# Mutating a nanobody against an antibiotic biosynthesis monooxygenase

The starting design is a 119-residue nanobody (VHH) that sits against helices, a loop and a strand of its target, an antibiotic biosynthesis monooxygenase from Actinomycetes.

Target: MIVRLWRAAVLTGQELEYDAFARDVSQPMFEQQEGFRGVMFSRSGERCLVITLWADQASLETLAASPRYHETVKRISALIQPETTTEVYEVQGGNLTGTSRTG

Starting design: QVQLQESGGGLVQAGGSLRLSCAASGSISSAIIVGWYRQAPGKEREFVAAIAIDGSTSYRDSVKGRFTISRDNAKNTVYLQMNSLKPEDTAVYYCAALFIGVLSDRRYWGQGTQVTVSS

Predicted structure:
């Protein structure tokens, strides 16, 4: 399993539009990709961190070649600063415990 | 590896026109997005215009109708036609190209070209 980290800064005053874009455009785009395993959209003020999980490297190759992904990247460029980073890591272990029913 | 070189900046009177060029040393036709950004002294670098690999365009609201981005893949060049220039358009203009990779995205920047609009 592969974790992909995408970082950007939202343009000042575009935070609500960015959040709507993430929910209504980015999330459905990721969910239809082969090998998709999960996504988290997060912000600290204007700083964005998007975490996606993928079955394998072939899934990332498919995403990178996807016209739907390219269209998404083009559209979001008007909402964010140009400096973005992408980092990719192989999952070495661990778990997620965010589904507590009694918390 | 891609190197980008902007040209066409200069001093122009308000209401005038300039055409900026962004010539690439590698194939720019595979860049998913090529765009122009600008930065005035004391301000953040801001989006101006972009053209995607499919030819579709987007613009900052304040330049829409005055600026036109285009690309010529045969010349490996992207252009920004700037009409009806205003003093507020004074900035260093940067060309940027985004390539989407499997392990990382790659963004390349030009050195910038100065545009000065006098009143």
């Amino acid at each position: 399993m592969i974790v992909r980290l995408w970082r950007a800064a939202v343009l000042t005053g575009q935070e609500l539009e960015y959040d709507a874009f993430a929910r209504d455009v980015s999330q459905p785009m990721f969910e239809q990709q082969e090998g998709f395993r999960g996504v988290m959209f997060s912000r600290s003020g204007e700083r964005c961190l998007v975490i996606t999980l993928w079955a394998d490297q072939a899934s990332l190759e498919t995403l990178a070649a996807s016209p739907r992904y390219h269209e998404t990247v083009k559209r979001i460029s008007a909402l964010i600063q140009p400096e973005t980073t992408t980092e990719v890591y192989e999952v070495q272990g661990g778990n997620l415990t965010g589904t507590s029913r009694t918390g | 590896q891609v190197q980008l070189q902007e040209s066409g900046g200069g001093l122009v009177q308000a209401g005038g026109s300039l055409r900026l060029s962004c010539a690439a040393s590698g194939s720019i036709s595979s860049a998913i997005i090529v765009g122009w950004y600008r930065q005035a002294p004391g301000k953040e670098r801001e989006f101006v215009a972009a053209i995607a690999i499919d030819g579709s365009t987007s613009y900052r609201d304040s330049v829409k109708g005055r600026f036109t981005i285009s690309r010529d893949n045969a010349k490996n060049t992207v252009y920004l036609q700037m009409n009806s220039l205003k003093p507020e358009d004074t900035a260093v203009y940067y060309c940027a190209a985004l390539f989407i990779g499997v392990l990382s995205d790659r963004r390349y920047w030009g050195q910038g070209t100065q545009v000065t609009v006098s009143s």

Nothing here is measured: the structures are predictions, and every statement about binding is inferred from them. Numbering is sequential along each chain rather than by an antibody scheme.

In the binder's CDR3 loop, I100 nestles against target A64, Y69, H70 and V73, V102 meets target L60 and E61, and L103 rests on target V88. Binder D105 hydrogen-bonds to target T86, and binder R107 to the backbone of target P82. In CDR1, I32 lies against target H70 and I33 against target V73 and K74, while S56 of CDR2 hydrogen-bonds to that lysine.

The framework also takes part. Its Y37 and W109 contact target P82, F47 covers target A78, E44 hydrogen-bonds to target Q81, and R45 forms a salt bridge with target E83.

Each trial makes one mutation in the reference, the best design so far, and is compared with it. The first reference is the starting design.

## Trial 1: I100M

Methionine replaces binder I100, which contacts target A64, Y69, H70 and V73. The result is a predicted loss. The variant cannot be placed reliably, so its contacts are unknown. A longer, more flexible chain may fit this helical patch less snugly.

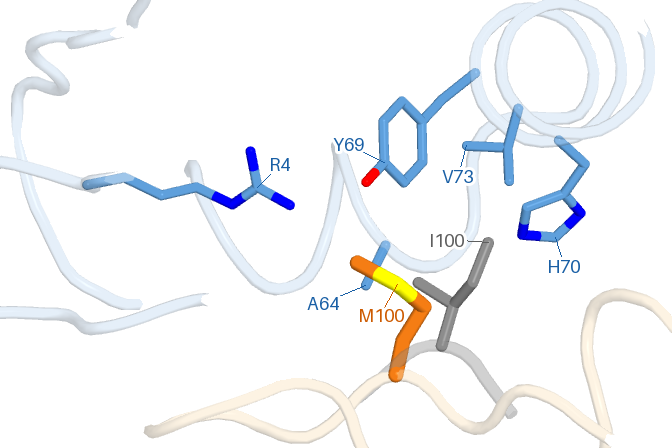
I100M beside target R4, A64, Y69, H70 and V73, with the old side chain gray, the new one orange and target residues blue. Here and below, any dashes link polar atoms that lie close in one sampled model; the text follows the consensus of the predictions, so the two can differ.

## Trial 2: L98M

In CDR3, L98 only grazes target V73, and here it becomes methionine. The predicted loss is large, and no dependable binding mode emerges. So faint a contact does not explain this; the leucine may instead help to shape CDR3.

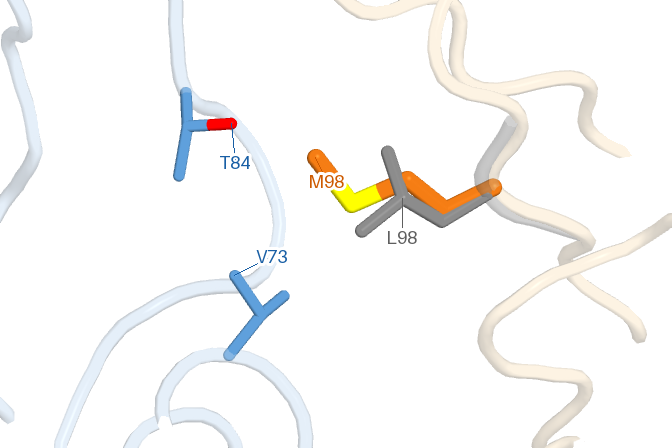
L98M near target V73 and T84, with the variant laid onto the reference's pose.

## Trial 3: I100V

Valine trims one carbon from binder I100, where it meets target A64, Y69, H70 and V73. This variant is expected to be a weaker binder. Its placement is uncertain, but valine keeps isoleucine's branching, which suggests that the missing volume matters.

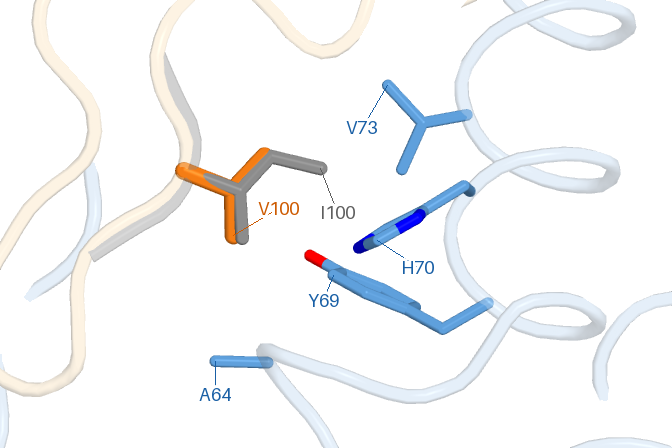
I100V with target A64, Y69, H70 and V73.

## Trial 4: I33D

CDR1 residue I33, lying against target V73 and K74, becomes aspartate. The predicted effect is neutral, and the mutation is not kept. D33 still contacts K74, while binder I32 picks up V73. That handover, and perhaps attraction to the lysine's positive charge, may offset the lost hydrophobic surface.

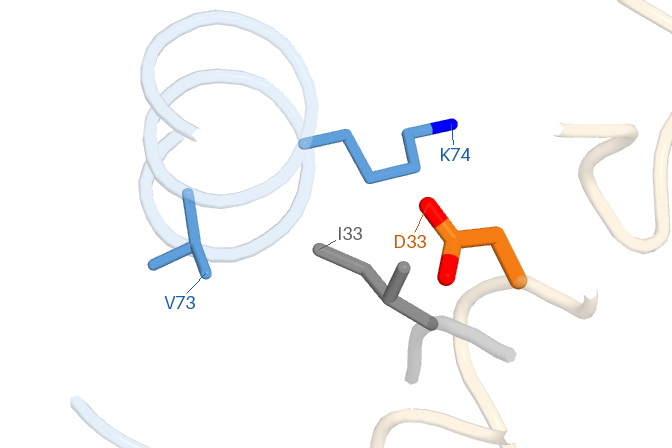
I33D next to target V73 and K74.

## Trial 5: A50T

A50 in CDR2 has no consistent contact with the target and is mutated to threonine. The predicted effect is negative. With no trustworthy arrangement of the complex, the cause is unclear, though the larger side chain may crowd its neighbours.

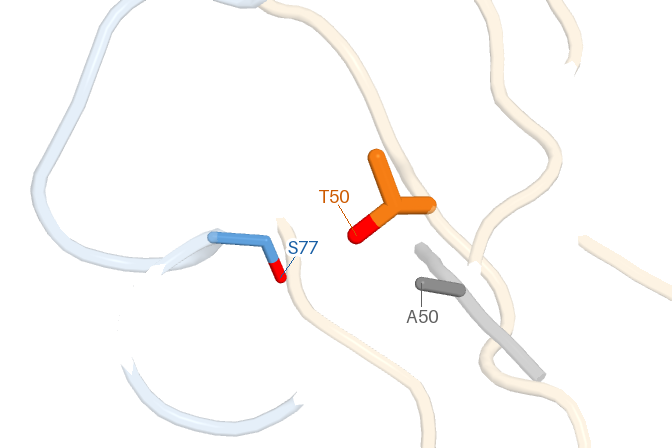
A50T with target S77.

## Trial 6: S104D

Aspartate replaces CDR3 residue S104, which brushes target T86. A loss is predicted, and the new contacts cannot be assigned. This part of the loop may have trouble accommodating extra bulk or charge beside the target's strand.

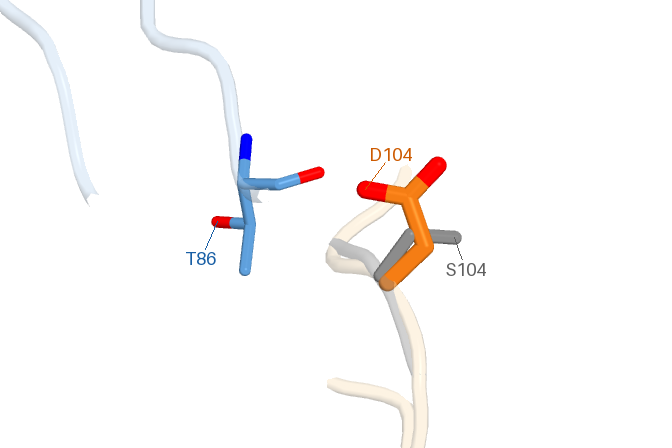
S104D beside target T86.

## Trial 7: V102I

Binder V102, which rests on helical target residues L60 and E61, grows by one carbon to isoleucine. The variant is expected to bind more weakly. Its position is unresolved; possibly valine already fills the available space.

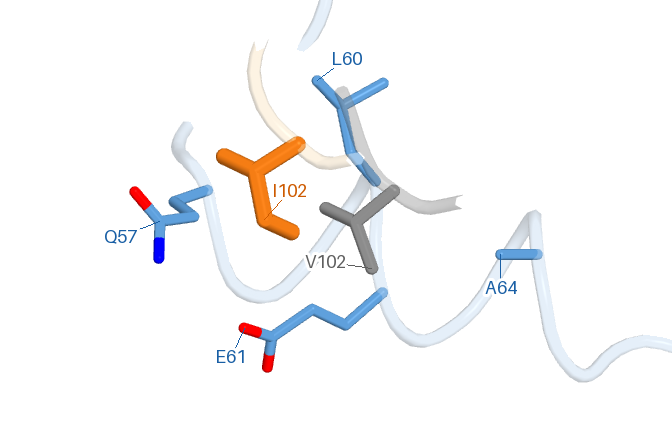
V102I with target Q57, L60, E61 and A64.

## Trial 8: S104L

Binder S104, in light contact with target T86, now becomes leucine. This is a predicted loss, with no reliable pose. Since both a charged and a hydrophobic replacement fare poorly, serine's small size or its hydroxyl may be what counts.

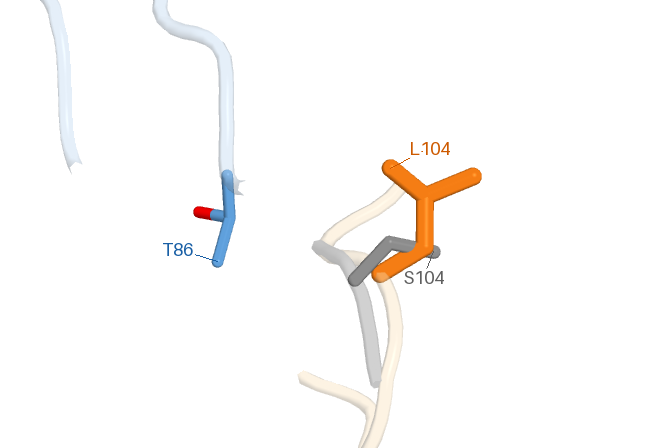
S104L beside target T86.

## Trial 9: S104P

Proline takes the place of the same binder serine at the edge of target T86. The predicted effect is strongly negative. The complex is too uncertain to interpret, but proline restricts the backbone and removes its amide hydrogen, either of which could distort CDR3.

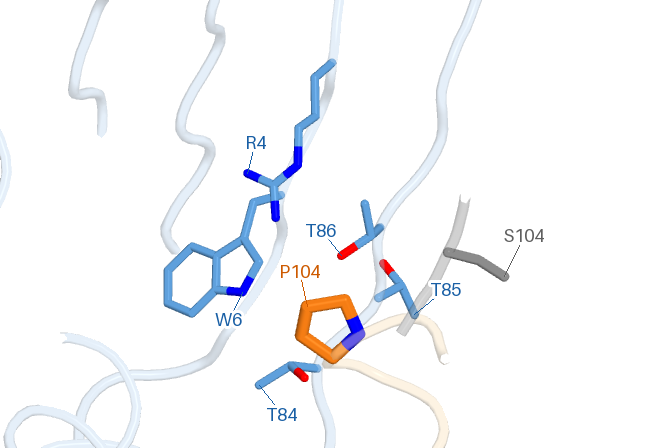
S104P near target R4, W6, T84, T85 and T86, with the variant laid onto the reference's pose.

## Trial 10: L103D

Binder L103 leans on V88 of the target's strand and is changed to aspartate. Weaker binding is predicted, and the variant has no well-defined placement. A short, charged side chain is probably a poor partner for the nonpolar valine.

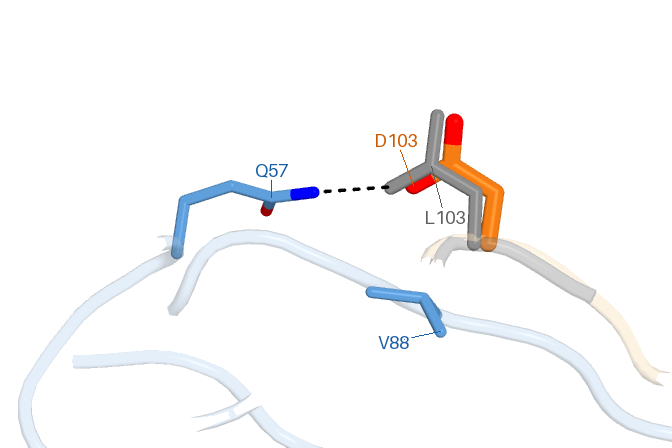
L103D with target Q57 and V88.

## Trial 11: I100P

Proline replaces binder I100 at its contact with target A64, Y69, H70 and V73. The outcome is a predicted loss, without a dependable structure. Together with methionine and valine, proline suggests that this patch needs isoleucine's particular shape as well as a nonpolar surface.

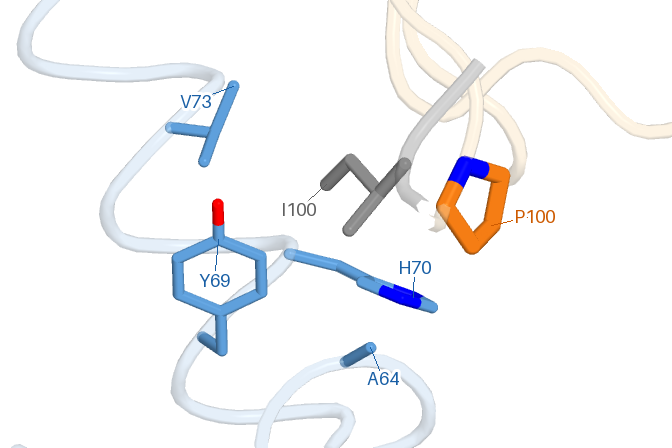
I100P with target A64, Y69, H70 and V73.

## Trial 12: D105A

Binder D105, the hydrogen-bond partner of target T86, is cut back to alanine. The predicted effect is negative. The new contacts are unknown, but a methyl side chain cannot form a hydrogen bond, so CDR3 may lose a tether to the strand.

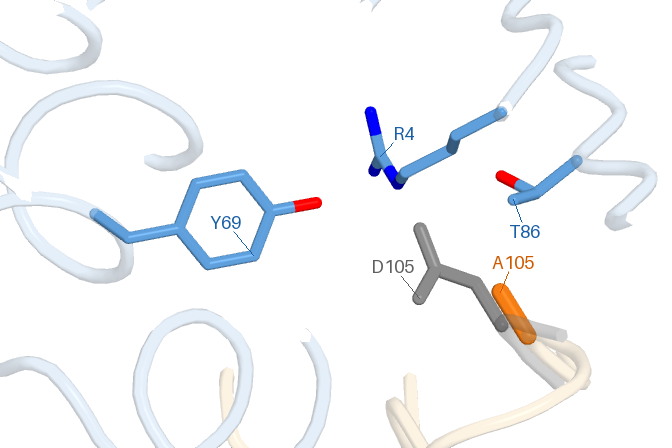
D105A with target R4, Y69 and T86.

## Trial 13: L103F

Phenylalanine replaces binder L103 against target V88. This variant is expected to be a stronger binder and becomes the reference. F103 keeps the V88 contact and also reaches target Q57. The broad ring plausibly bridges strand and helix better than leucine does.

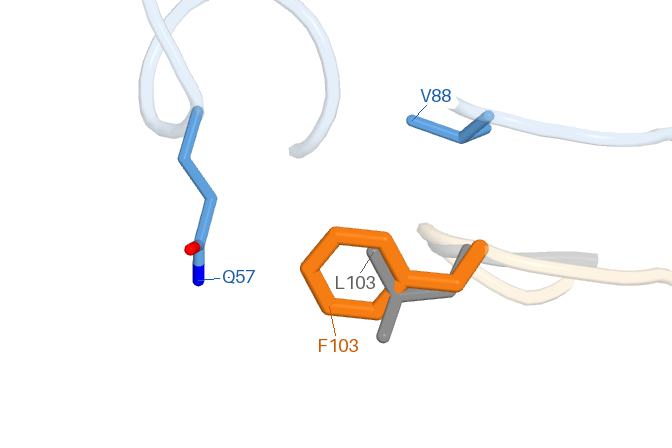
L103F with target Q57 and V88.

## Trial 14: L98I

In the reference now carrying F103, binder L98, which just skims target V73, becomes isoleucine. A loss is predicted, and the pose is unsettled. Because the two residues differ only in branching, this supports a shape-dependent role, perhaps in propping up CDR3.

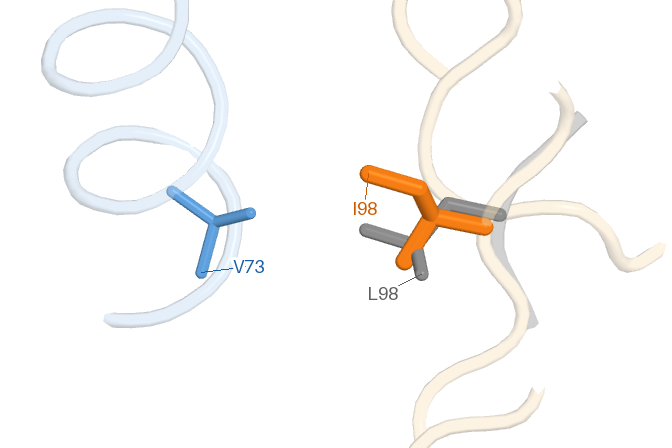
L98I near target V73.

## Trial 15: F103S

Binder F103, spanning target Q57 and V88, is reduced to serine. The predicted effect is negative. No contacts can be read with confidence, but a small polar residue probably leaves that surface uncovered.

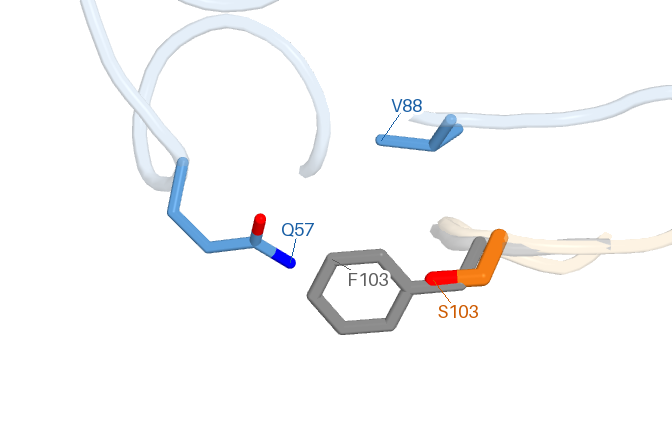
F103S with target Q57 and V88.

## Trial 16: F103V

Valine replaces the same binder ring between target Q57 and V88. The variant is expected to be a weaker binder. V103 makes only glancing contact with target T86, E87 and V88, and no longer reaches Q57. The position appears to need reach as well as hydrophobicity.

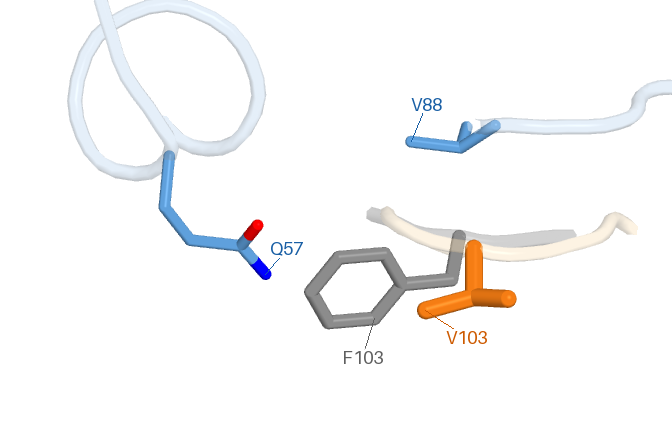
F103V with target Q57 and V88.

## Trial 17: I32N

In CDR1, I32 lies against target H70 and is mutated to asparagine. The predicted gain is large, and N32 joins F103 in the new reference. N32 touches H70 only lightly, while binder I100 regains the packing against H70 seen in the starting design. A polar residue may suit this spot and let the histidine settle against CDR3, although the contacts alone do not explain the size of the effect.

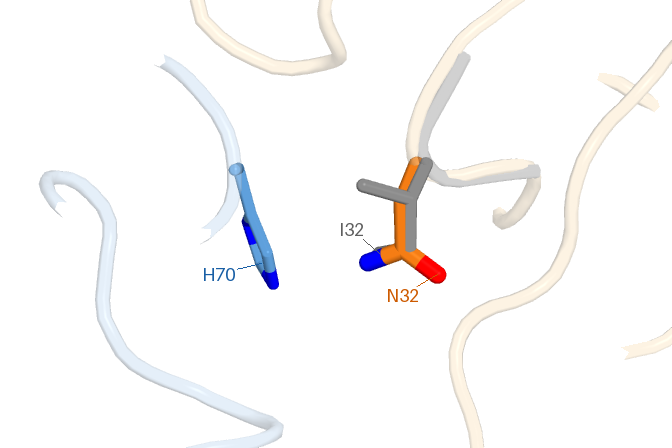
I32N beside target H70.

## Trial 18: R107K

Lysine replaces CDR3 residue R107, which both lies against target P82 and hydrogen-bonds to its backbone. The result is a predicted loss. K107 keeps the hydrogen bond but loses the packing, and the binder shifts. Binder E44 loses its hydrogen bond to target Q81, and binder S58 its contact with target K74. With the charge unchanged, arginine's longer, flat-ended side chain is probably what holds the orientation.

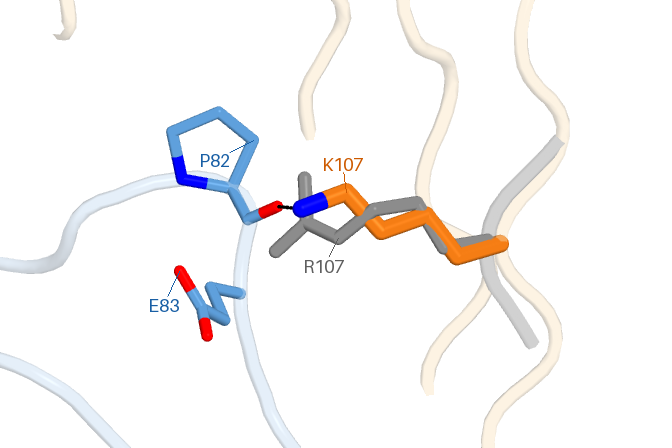
R107K near target P82 and E83, with the old binder laid onto the new pose.

## Trial 19: A50Q

Binder A50, which in this reference grazes target K74, becomes glutamine. The predicted effect is strongly negative. Q50 hydrogen-bonds to the backbone of K74. Elsewhere, binder Y37 gains a hydrogen bond to the backbone of target S77, binder E44 meets target T12, and binder R45 recovers its salt bridge with target E83.

In exchange, binder E44, F47 and S58 lose their contacts with target Q81, S77 and K74, respectively. As with threonine, added bulk may disturb the fit, and new polar contacts need not repay that cost.

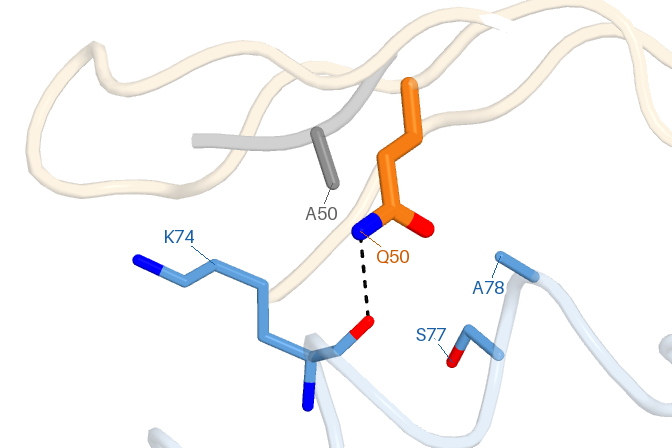
A50Q with target K74, S77 and A78.

## The final design: I32N and L103F

The best design overall carries I32N and L103F. It is expected to be a much stronger binder than the starting design, and its interface is predicted with confidence.

Final design: QVQLQESGGGLVQAGGSLRLSCAASGSISSANIVGWYRQAPGKEREFVAAIAIDGSTSYRDSVKGRFTISRDNAKNTVYLQMNSLKPEDTAVYYCAALFIGVFSDRRYWGQGTQVTVSS

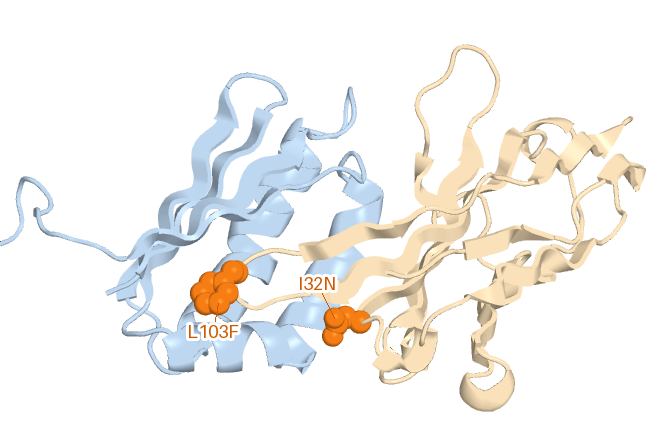
The final complex, with the target pale blue, the binder pale orange, and the side chains changed by I32N and L103F as orange spheres.

## What this target wants from a binder

The predictions favor closely fitted hydrophobic side chains in CDR3. Binder position 100 prefers isoleucine against target A64, Y69, H70 and V73, position 102 valine against target L60 and E61, and position 103 a phenylalanine ring spanning target Q57 and V88. In CDR1, asparagine is favored over isoleucine at 32, beside target H70, while position 33 accepts either isoleucine or aspartate.

Around this core, the modelled binder holds target P82 with Y37, R107 and W109, and target K74 with I33 and CDR2 residues 56 to 58. Framework F47 covers target S77 and A78, and E44 hydrogen-bonds to target Q81. The framework residues and positions 56 to 58 are untested, so their preferences remain open.

The predictions also favor keeping binder A50 and S104 small and retaining L98 and D105. They argue against proline at 100 or 104 and against small or charged residues at 103. Even conservative swaps at 98, 100, 102 and 107 bring predicted losses, so neither similar chemistry nor scant contact with the target makes a mutation safe.